# Mutating a nanobody against a bacterial ACP domain

The target is a bacterial phosphopantetheine binding ACP domain-containing protein.

Target sequence: MTQTTYTAANISRIIKNYIIQEFMYDRVATDLTIDTLLIEEGIIDSMGIFRLITFLEEQFGFTIKPEEVVLESFETITAITGLVKTHLT

Starting nanobody, numbered sequentially along the chain: EVQLAESGGGLVEPGGSLRLSCAASGRDISDGFLGWGRQAPGKQRELVATILPGGLSNYVDSVKGRFTISRDNAKNTVYLQMNSLKPEDTAVYYCNAITRIGIGRWEESWGQGTQVTVSS

Structure prediction before any mutation:
């Protein structure tokens, strides 16, 4: 914690970079915003959610709760950032 | 260790229905990513339906609107309701579970499979 202090902006940037690298390598990533509807636009499917969860847990050192693995939690980078923040505070 | 046992397969005529069940034992699957795969003779196994721990489901295009995956965490069981069956749905159907063993660590398990044959 003392060496790495996560702000919402830092968390969002980390998540955005991961999504670009892992799910958008064959697309123009300049259109991705923190409010882009990731699932509806087909950027992330169910396997993508699994890979994203694995990344978040390793990166931020928490365990996601099963009830949190719902559409709302992964709909946007903003939503994912909020989920991560609840586990860090 | 998670052990998966499928049931409910059989012979059915085109347009018919079957309900597959998969009973899990060894560990609770309520935090799991669950699914059904199928393998037709001479083809690679393909995941056709998945369901997240929170209940969101996803399907391949060839089964959308015909197949429904569901889970009953209290019974440690996952289901596949298959309606409007077609001959091309003929395959061995396998239950799949990806369950937590640590932070960012998961164990994938497959059942032994149940045969579904759609034929006149």

All structures and changes in binding described here are computational predictions, not laboratory measurements.

## 1. Ser57 to Thr

Changing the nanobody's Ser57 to Thr, in CDR2, is expected to make it a stronger binder. Neither residue keeps a consistent contact with the target, so the interface offers no explanation. Threonine's branched side chain may steady the local backbone. This mutant becomes the working design.

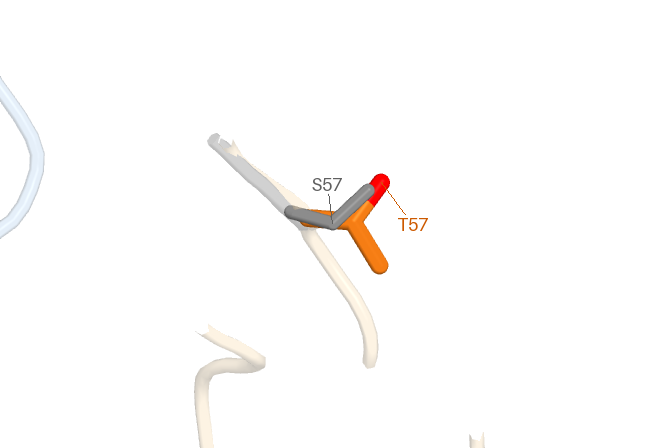
Ser57 to Thr, with no target residue near enough to draw; close-ups show old side chains in gray, new ones in orange and target residues in blue. The close-ups each come from a single predicted structure, whose polar contacts are dashed; the text goes by what most predictions agree on, which may be fewer bonds.

## 2. Ile98 to Leu

With Ile98 to Leu in CDR3, we again expect a stronger binder. Both side chains rest against the target's Phe50, a natural partner for a hydrocarbon. Leucine branches one carbon farther from the backbone, which may let it fit the ring better. Leu98 is carried forward.

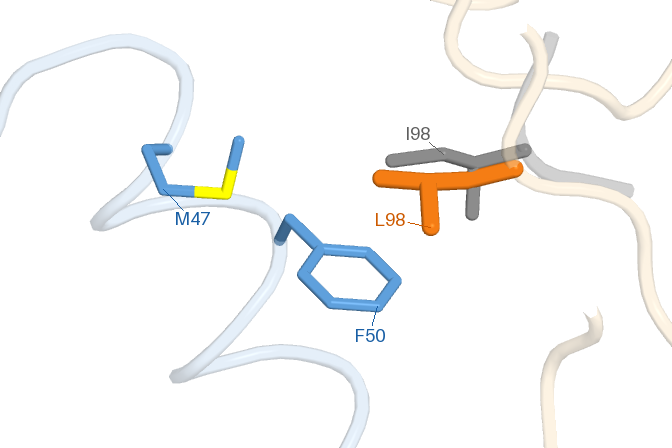
Ile98 to Leu, beside the target's Met47 and Phe50.

## 3. Ser30 to Arg, Gly54 to Asp, Leu98 to Val

This mutant combines Ser30 to Arg in CDR1, Gly54 to Asp in CDR2 and Leu98 to Val in CDR3, and is expected to be a much weaker binder. It cannot be placed reliably on the target, leaving only the old contacts to reason from. Ser30 merely grazes the target's Pro66, but Gly54 makes a backbone-to-backbone hydrogen bond with its Val69, and Leu98 meets its Phe50. Aspartate could crowd that bond and valine could fall short of the ring, though this mutant cannot separate the effects. The working design stays unchanged.

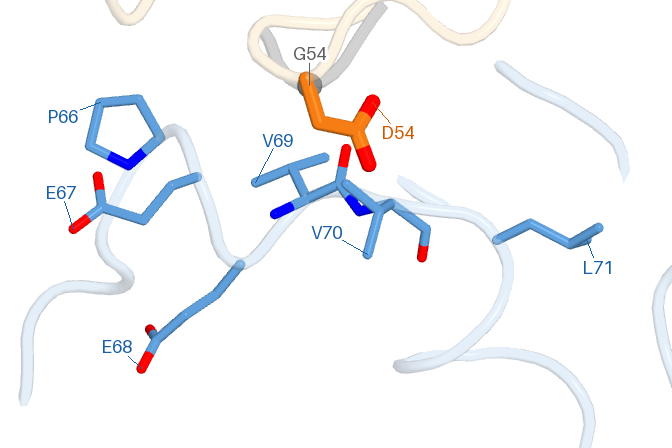
Gly54 to Asp, overlaid on the working design's pose, near target residues Pro66 through Leu71.

## 4. Leu56 to Ile, Asn58 to Gly, Trp106 to Tyr

A stronger binder is expected from Leu56 to Ile and Asn58 to Gly in CDR2, together with Trp106 to Tyr in CDR3. Where Leu56 only brushes the target's Ile49, Ile56 settles into a hydrophobic patch formed by Ile49, Val70 and Leu71. Gly58 gives up most of the asparagine's contact with the target's Ser46.

Trp106 lies against the target's Phe50 and hydrogen-bonds to its Thr54. Tyr106 touches both, but also reaches the target's Glu57 and hydrogen-bonds there instead, a good pairing for a phenolic hydroxyl. Elsewhere, the nanobody's Phe33 loses contact with the target's Val69. Either the added packing or the new bond could account for the gain, and all three mutations enter the working design.

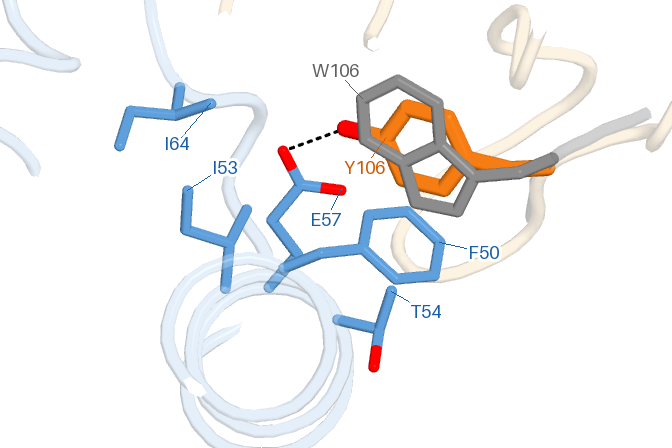
Trp106 to Tyr, among the target's Phe50, Ile53, Thr54, Glu57 and Ile64.

## 5. Gly54 to Leu

Gly54 to Leu, in CDR2, gives what is expected to be a far weaker binder, with no dependable placement on the target. Glycine lets this loop come close enough to bond with the backbone of the target's Val69. A side chain probably obstructs that approach or disfavors the turn it requires. Gly54 stays.

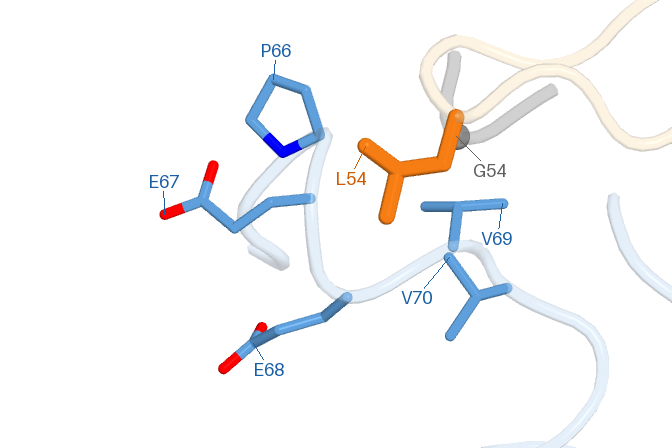
Gly54 to Leu, superposed on the working design's pose, beside target residues Pro66 through Val70.

## 6. Asp31 to Tyr

After Asp31 to Tyr in CDR1, the nanobody is expected to be a much weaker binder. Aspartate scarcely reaches the target's Pro66, whereas tyrosine lies against it. Aromatic rings often pair well with proline, so the contacts do not explain the loss. Aspartate may help shape its own loop, and it is retained.

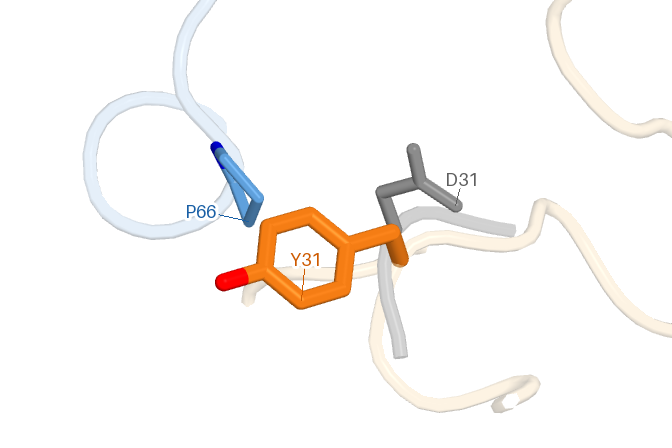
Asp31 to Tyr, next to the target's Pro66.

## 7. Arg100 to Glu

Mutating Arg100 to Glu in CDR3 is expected to yield a far weaker binder. Arginine forms a salt bridge with the target's Glu57, leans on its Thr63 and hydrogen-bonds to the backbone of its Ile64. Glutamate keeps only the Thr63 contact and brings a negative charge close to Glu57. Trading attraction for repulsion is the likely cause, and the nanobody's Phe33 regaining the target's Val69 does not compensate. The working design keeps Arg100.

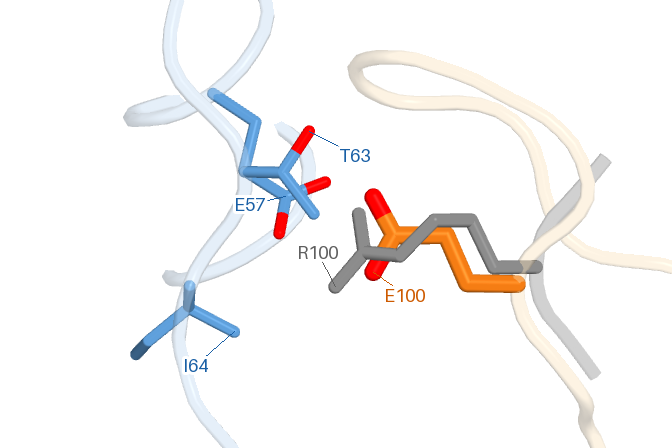
Arg100 to Glu, with the target's Glu57, Thr63 and Ile64.

## 8. Asp31 to Asn, Thr50 to Ile, Gly58 to Asp

Asp31 to Asn in CDR1, with Thr50 to Ile and Gly58 to Asp in CDR2, is expected to produce a weaker binder. Asn31 makes fuller contact with the target's Pro66. Thr50 hydrogen-bonds to the target's Ser46 and touches its Met47; isoleucine touches both but has no hydroxyl for the bond. Asp58 now hydrogen-bonds to Ser46, which glycine hardly reaches.

Meanwhile, the nanobody's framework residue Leu47 loses the target's Met47, and its Ile56 loses the target's Ile49. The new bond may not repay these losses, but no one mutation can be blamed. None is kept.

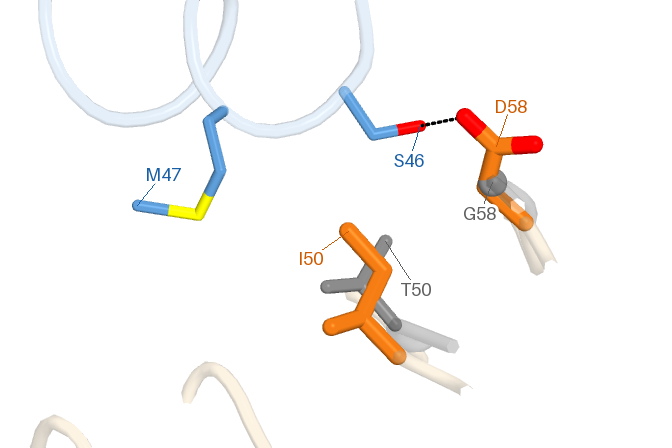
Thr50 to Ile and Gly58 to Asp, near the target's Ser46 and Met47.

## 9. Ser30 to Gly, Phe33 to Leu, Ile103 to Val

The mutant carrying Ser30 to Gly and Phe33 to Leu in CDR1, plus Ile103 to Val in CDR3, is expected to be a much weaker binder. Position 30 has no lasting target contact either way. Phe33 spans the target's Phe50 and Ile53, while Leu33 keeps Phe50 but trades Ile53 for Ser46 and Met47. The shorter Val103 still meets the target's Glu57 but no longer its Gly61.

The neighbors rearrange too. The nanobody's Leu52 gains the target's Phe50, Leu98 takes over the target's Met47 from Leu47 and Thr50, and Pro53 loses the target's Val69. This suggests that the smaller side chains let the interface slip into a poorer fit. The working design stands.

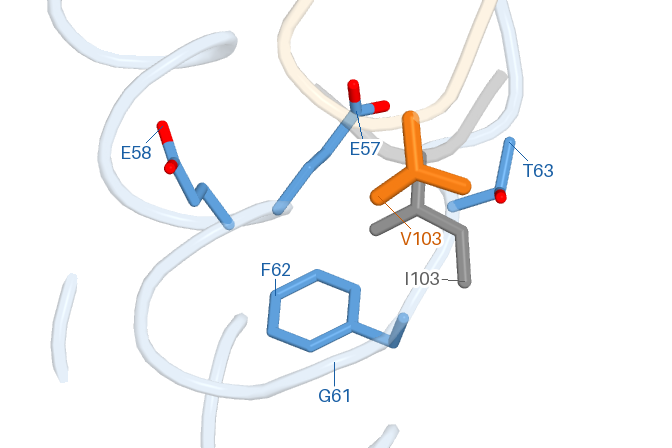
Ile103 to Val, beside the target's Glu57, Glu58, Gly61, Phe62 and Thr63.

## 10. Asp31 to Glu, Phe33 to His, Ile103 to Glu

Taken together, Asp31 to Glu and Phe33 to His in CDR1 and Ile103 to Glu in CDR3 are expected to make a far weaker binder. Its position on the target is too uncertain to read contacts from. Histidine is more polar than the phenylalanine that covers the target's Phe50 and Ile53, and Glu103 puts an acid where isoleucine rests against the target's Glu57. Either could hurt, as could changing Asp31 at the edge of the target's Pro66. All three are dropped.

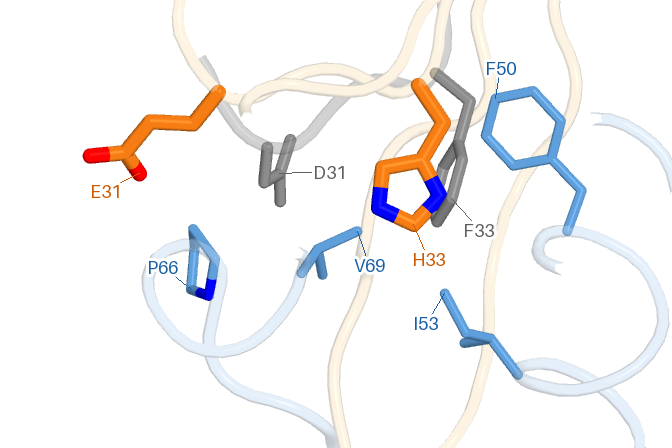
Phe33 to His and Asp31 to Glu, with the target's Phe50, Ile53, Pro66 and Val69.

## 11. Pro53 to Gln

We expect a much weaker binder from Pro53 to Gln in CDR2. Glutamine touches the target's Pro66 and Val69 just as proline does, but the neighboring Gly54 loses its backbone hydrogen bond to Val69. Proline's rigid ring probably holds the loop in the shape that this bond needs, so it stays.

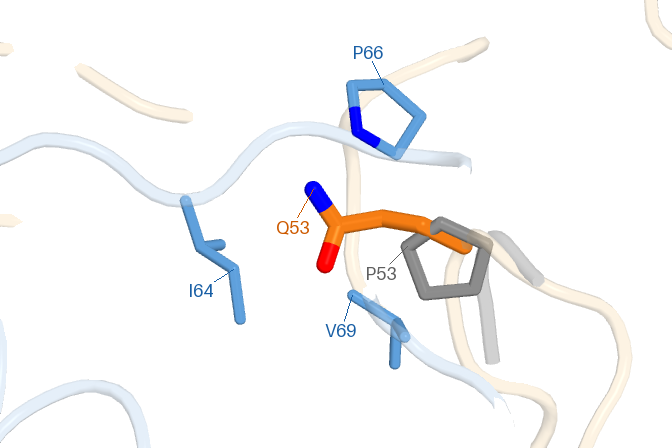
Pro53 to Gln, near the target's Ile64, Pro66 and Val69.

## 12. Phe33 to Ile

On its own, Phe33 to Ile in CDR1 is expected to leave a far weaker binder. Isoleucine keeps the contact with the target's Phe50 but misses its Ile53, as leucine does in mutant 9. Hydrophobicity alone seems insufficient here, with the reach and flat face of the ring needed to cover both. Phe33 remains.

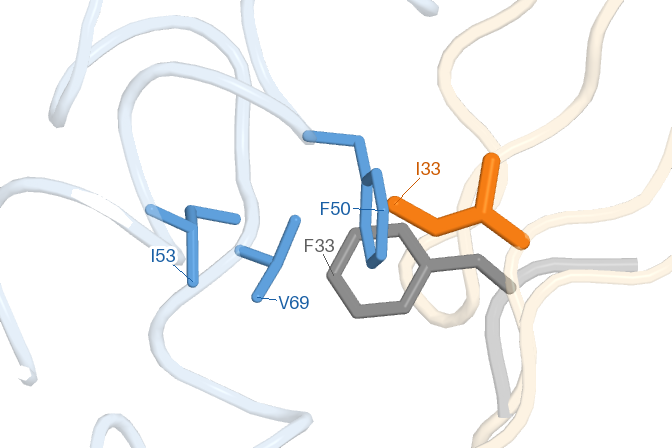
Phe33 to Ile, facing the target's Phe50, Ile53 and Val69.

## 13. Gly55 to Tyr, Gly104 to Thr, Tyr106 to Leu

Combining Gly55 to Tyr in CDR2 with Gly104 to Thr and Tyr106 to Leu in CDR3 is expected to give a much weaker binder. No trustworthy arrangement of the complex emerges. In the working design, Gly55 just skims the target's Val69, while the Gly104 backbone and Tyr106 both hydrogen-bond to the target's Glu57. Leucine cannot make tyrosine's bond, and replacing the glycines may strain either loop. The individual effects are unresolved, and the mutant is set aside.

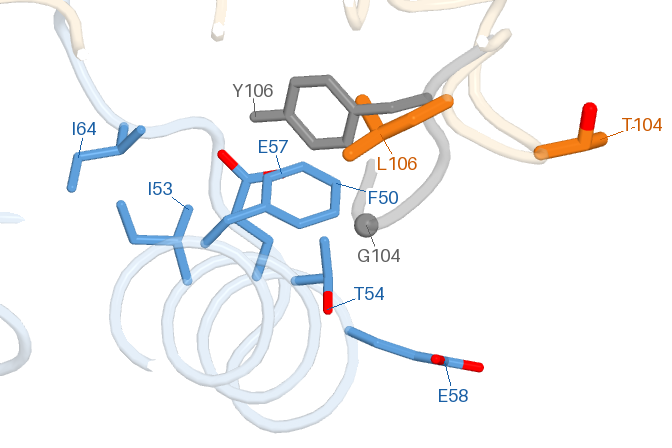
Tyr106 to Leu and Gly104 to Thr, overlaid on the working design's pose, near the target's Phe50, Thr54 and Glu57.

## 14. Gly54 to Ile

A far weaker binder is expected when Gly54 to Ile is made in CDR2. As with leucine, the nanobody finds no convincing position on the target. Branching next to the backbone probably suits this close approach to the target's Val69 no better. Glycine is retained.

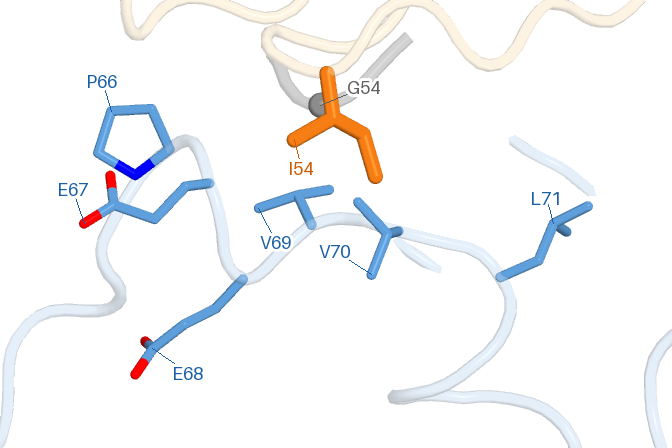
Gly54 to Ile, superposed on the working design's pose, alongside target residues Pro66 through Leu71.

## 15. Tyr106 to His

The CDR3 mutant Tyr106 to His is expected to be a much weaker binder, and its placement is unreliable. Tyrosine stretches across the target's Phe50 and Thr54 to bond with Glu57. Histidine can also hydrogen-bond, but may be too short and polar to fill a site that accommodates both tyrosine and tryptophan. Tyr106 stays in the working design.

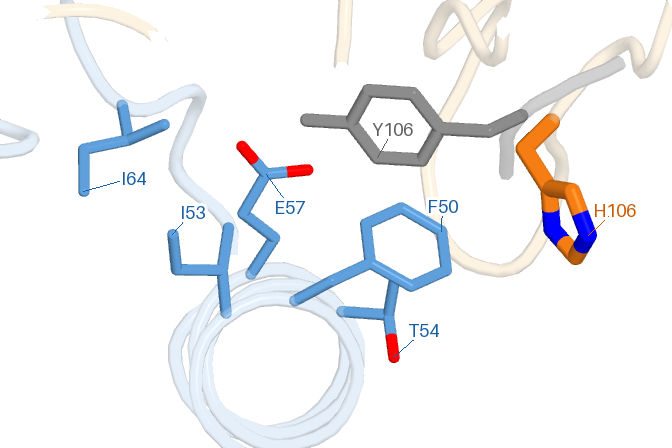
Tyr106 to His, overlaid on the working design's pose, among the target's Phe50, Ile53, Thr54, Glu57 and Ile64.

## 16. Asp31 to Leu

With Asp31 to Leu in CDR1, the expectation is a far weaker binder. Leucine makes firmer contact with the target's Pro66, but the nanobody's Thr50 loses the target's Met47 and its Ile103 loses the target's Gly61. Tyrosine also fares poorly here, so more contact with Pro66 may come at the expense of loop shape or overall seating. Asp31 is kept.

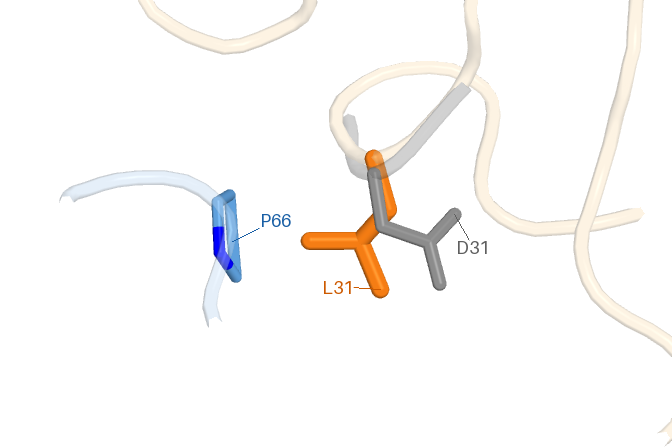
Asp31 to Leu, against the target's Pro66.

## 17. Gly54 to Asp

Gly54 to Asp alone, in CDR2, is expected to make a much weaker binder, again without a credible placement. This mutation could therefore account for the result of mutant 3 by itself. Since acidic and hydrophobic replacements fare alike, the likely problem is having a side chain at all where the backbone meets the target's Val69. It is not adopted.

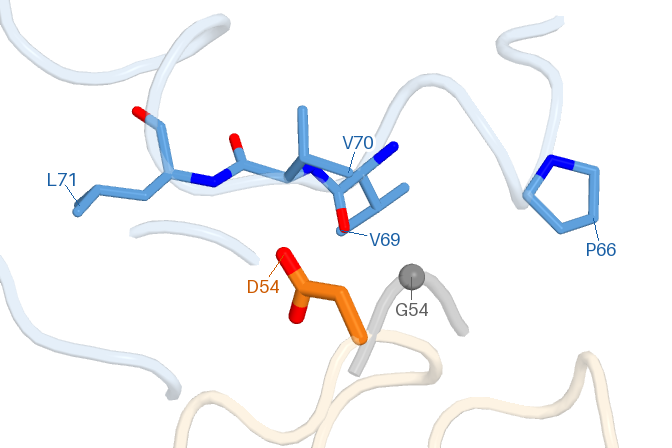
Gly54 to Asp, near the target's Pro66, Val69, Val70 and Leu71.

## What the predictions favor for this target

The best design is mutant 4, which carries Leu56 to Ile, Ser57 to Thr, Asn58 to Gly, Ile98 to Leu and Trp106 to Tyr. It is expected to be a much stronger binder than the starting nanobody, and its interface is modelled with confidence.

Final sequence: EVQLAESGGGLVEPGGSLRLSCAASGRDISDGFLGWGRQAPGKQRELVATILPGGITGYVDSVKGRFTISRDNAKNTVYLQMNSLKPEDTAVYYCNALTRIGIGRYEESWGQGTQVTVSS

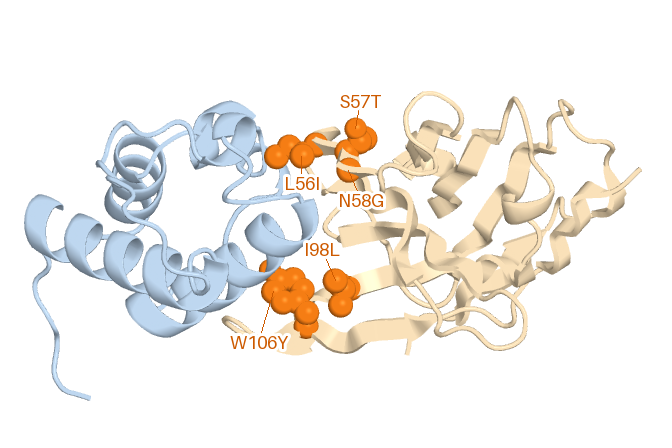
The final complex, with the target in pale blue, the nanobody in pale orange and side chains that differ from the start as orange spheres.

The predictions favor hydrophobic cover for the target's helical Phe50 and Ile53, supplied by the nanobody's Phe33 ring, with Leu98 and Tyr106 also against Phe50. The target's Glu57 is best met by a positive charge and hydrogen-bond donors, here Arg100, the Tyr106 hydroxyl and the Gly104 backbone, with Ile103 alongside.

In CDR2, the predictions favor a rigid Pro53 followed by Gly54, pairing with the backbone of the target's Val69. The aliphatic Leu52 and Ile56 cover the target's Ile49, Val69, Val70 and Leu71 between them, while the small, polar Thr50 bonds to its Ser46. These three residues belong to the best design but are not tested singly.

The changes to avoid in the nanobody are a side chain at position 54, loss of Pro53, an acid facing the target's Glu57, smaller residues at 33 or 106, and bulky hydrophobic replacements for Asp31, even when they add contact with the target's Pro66.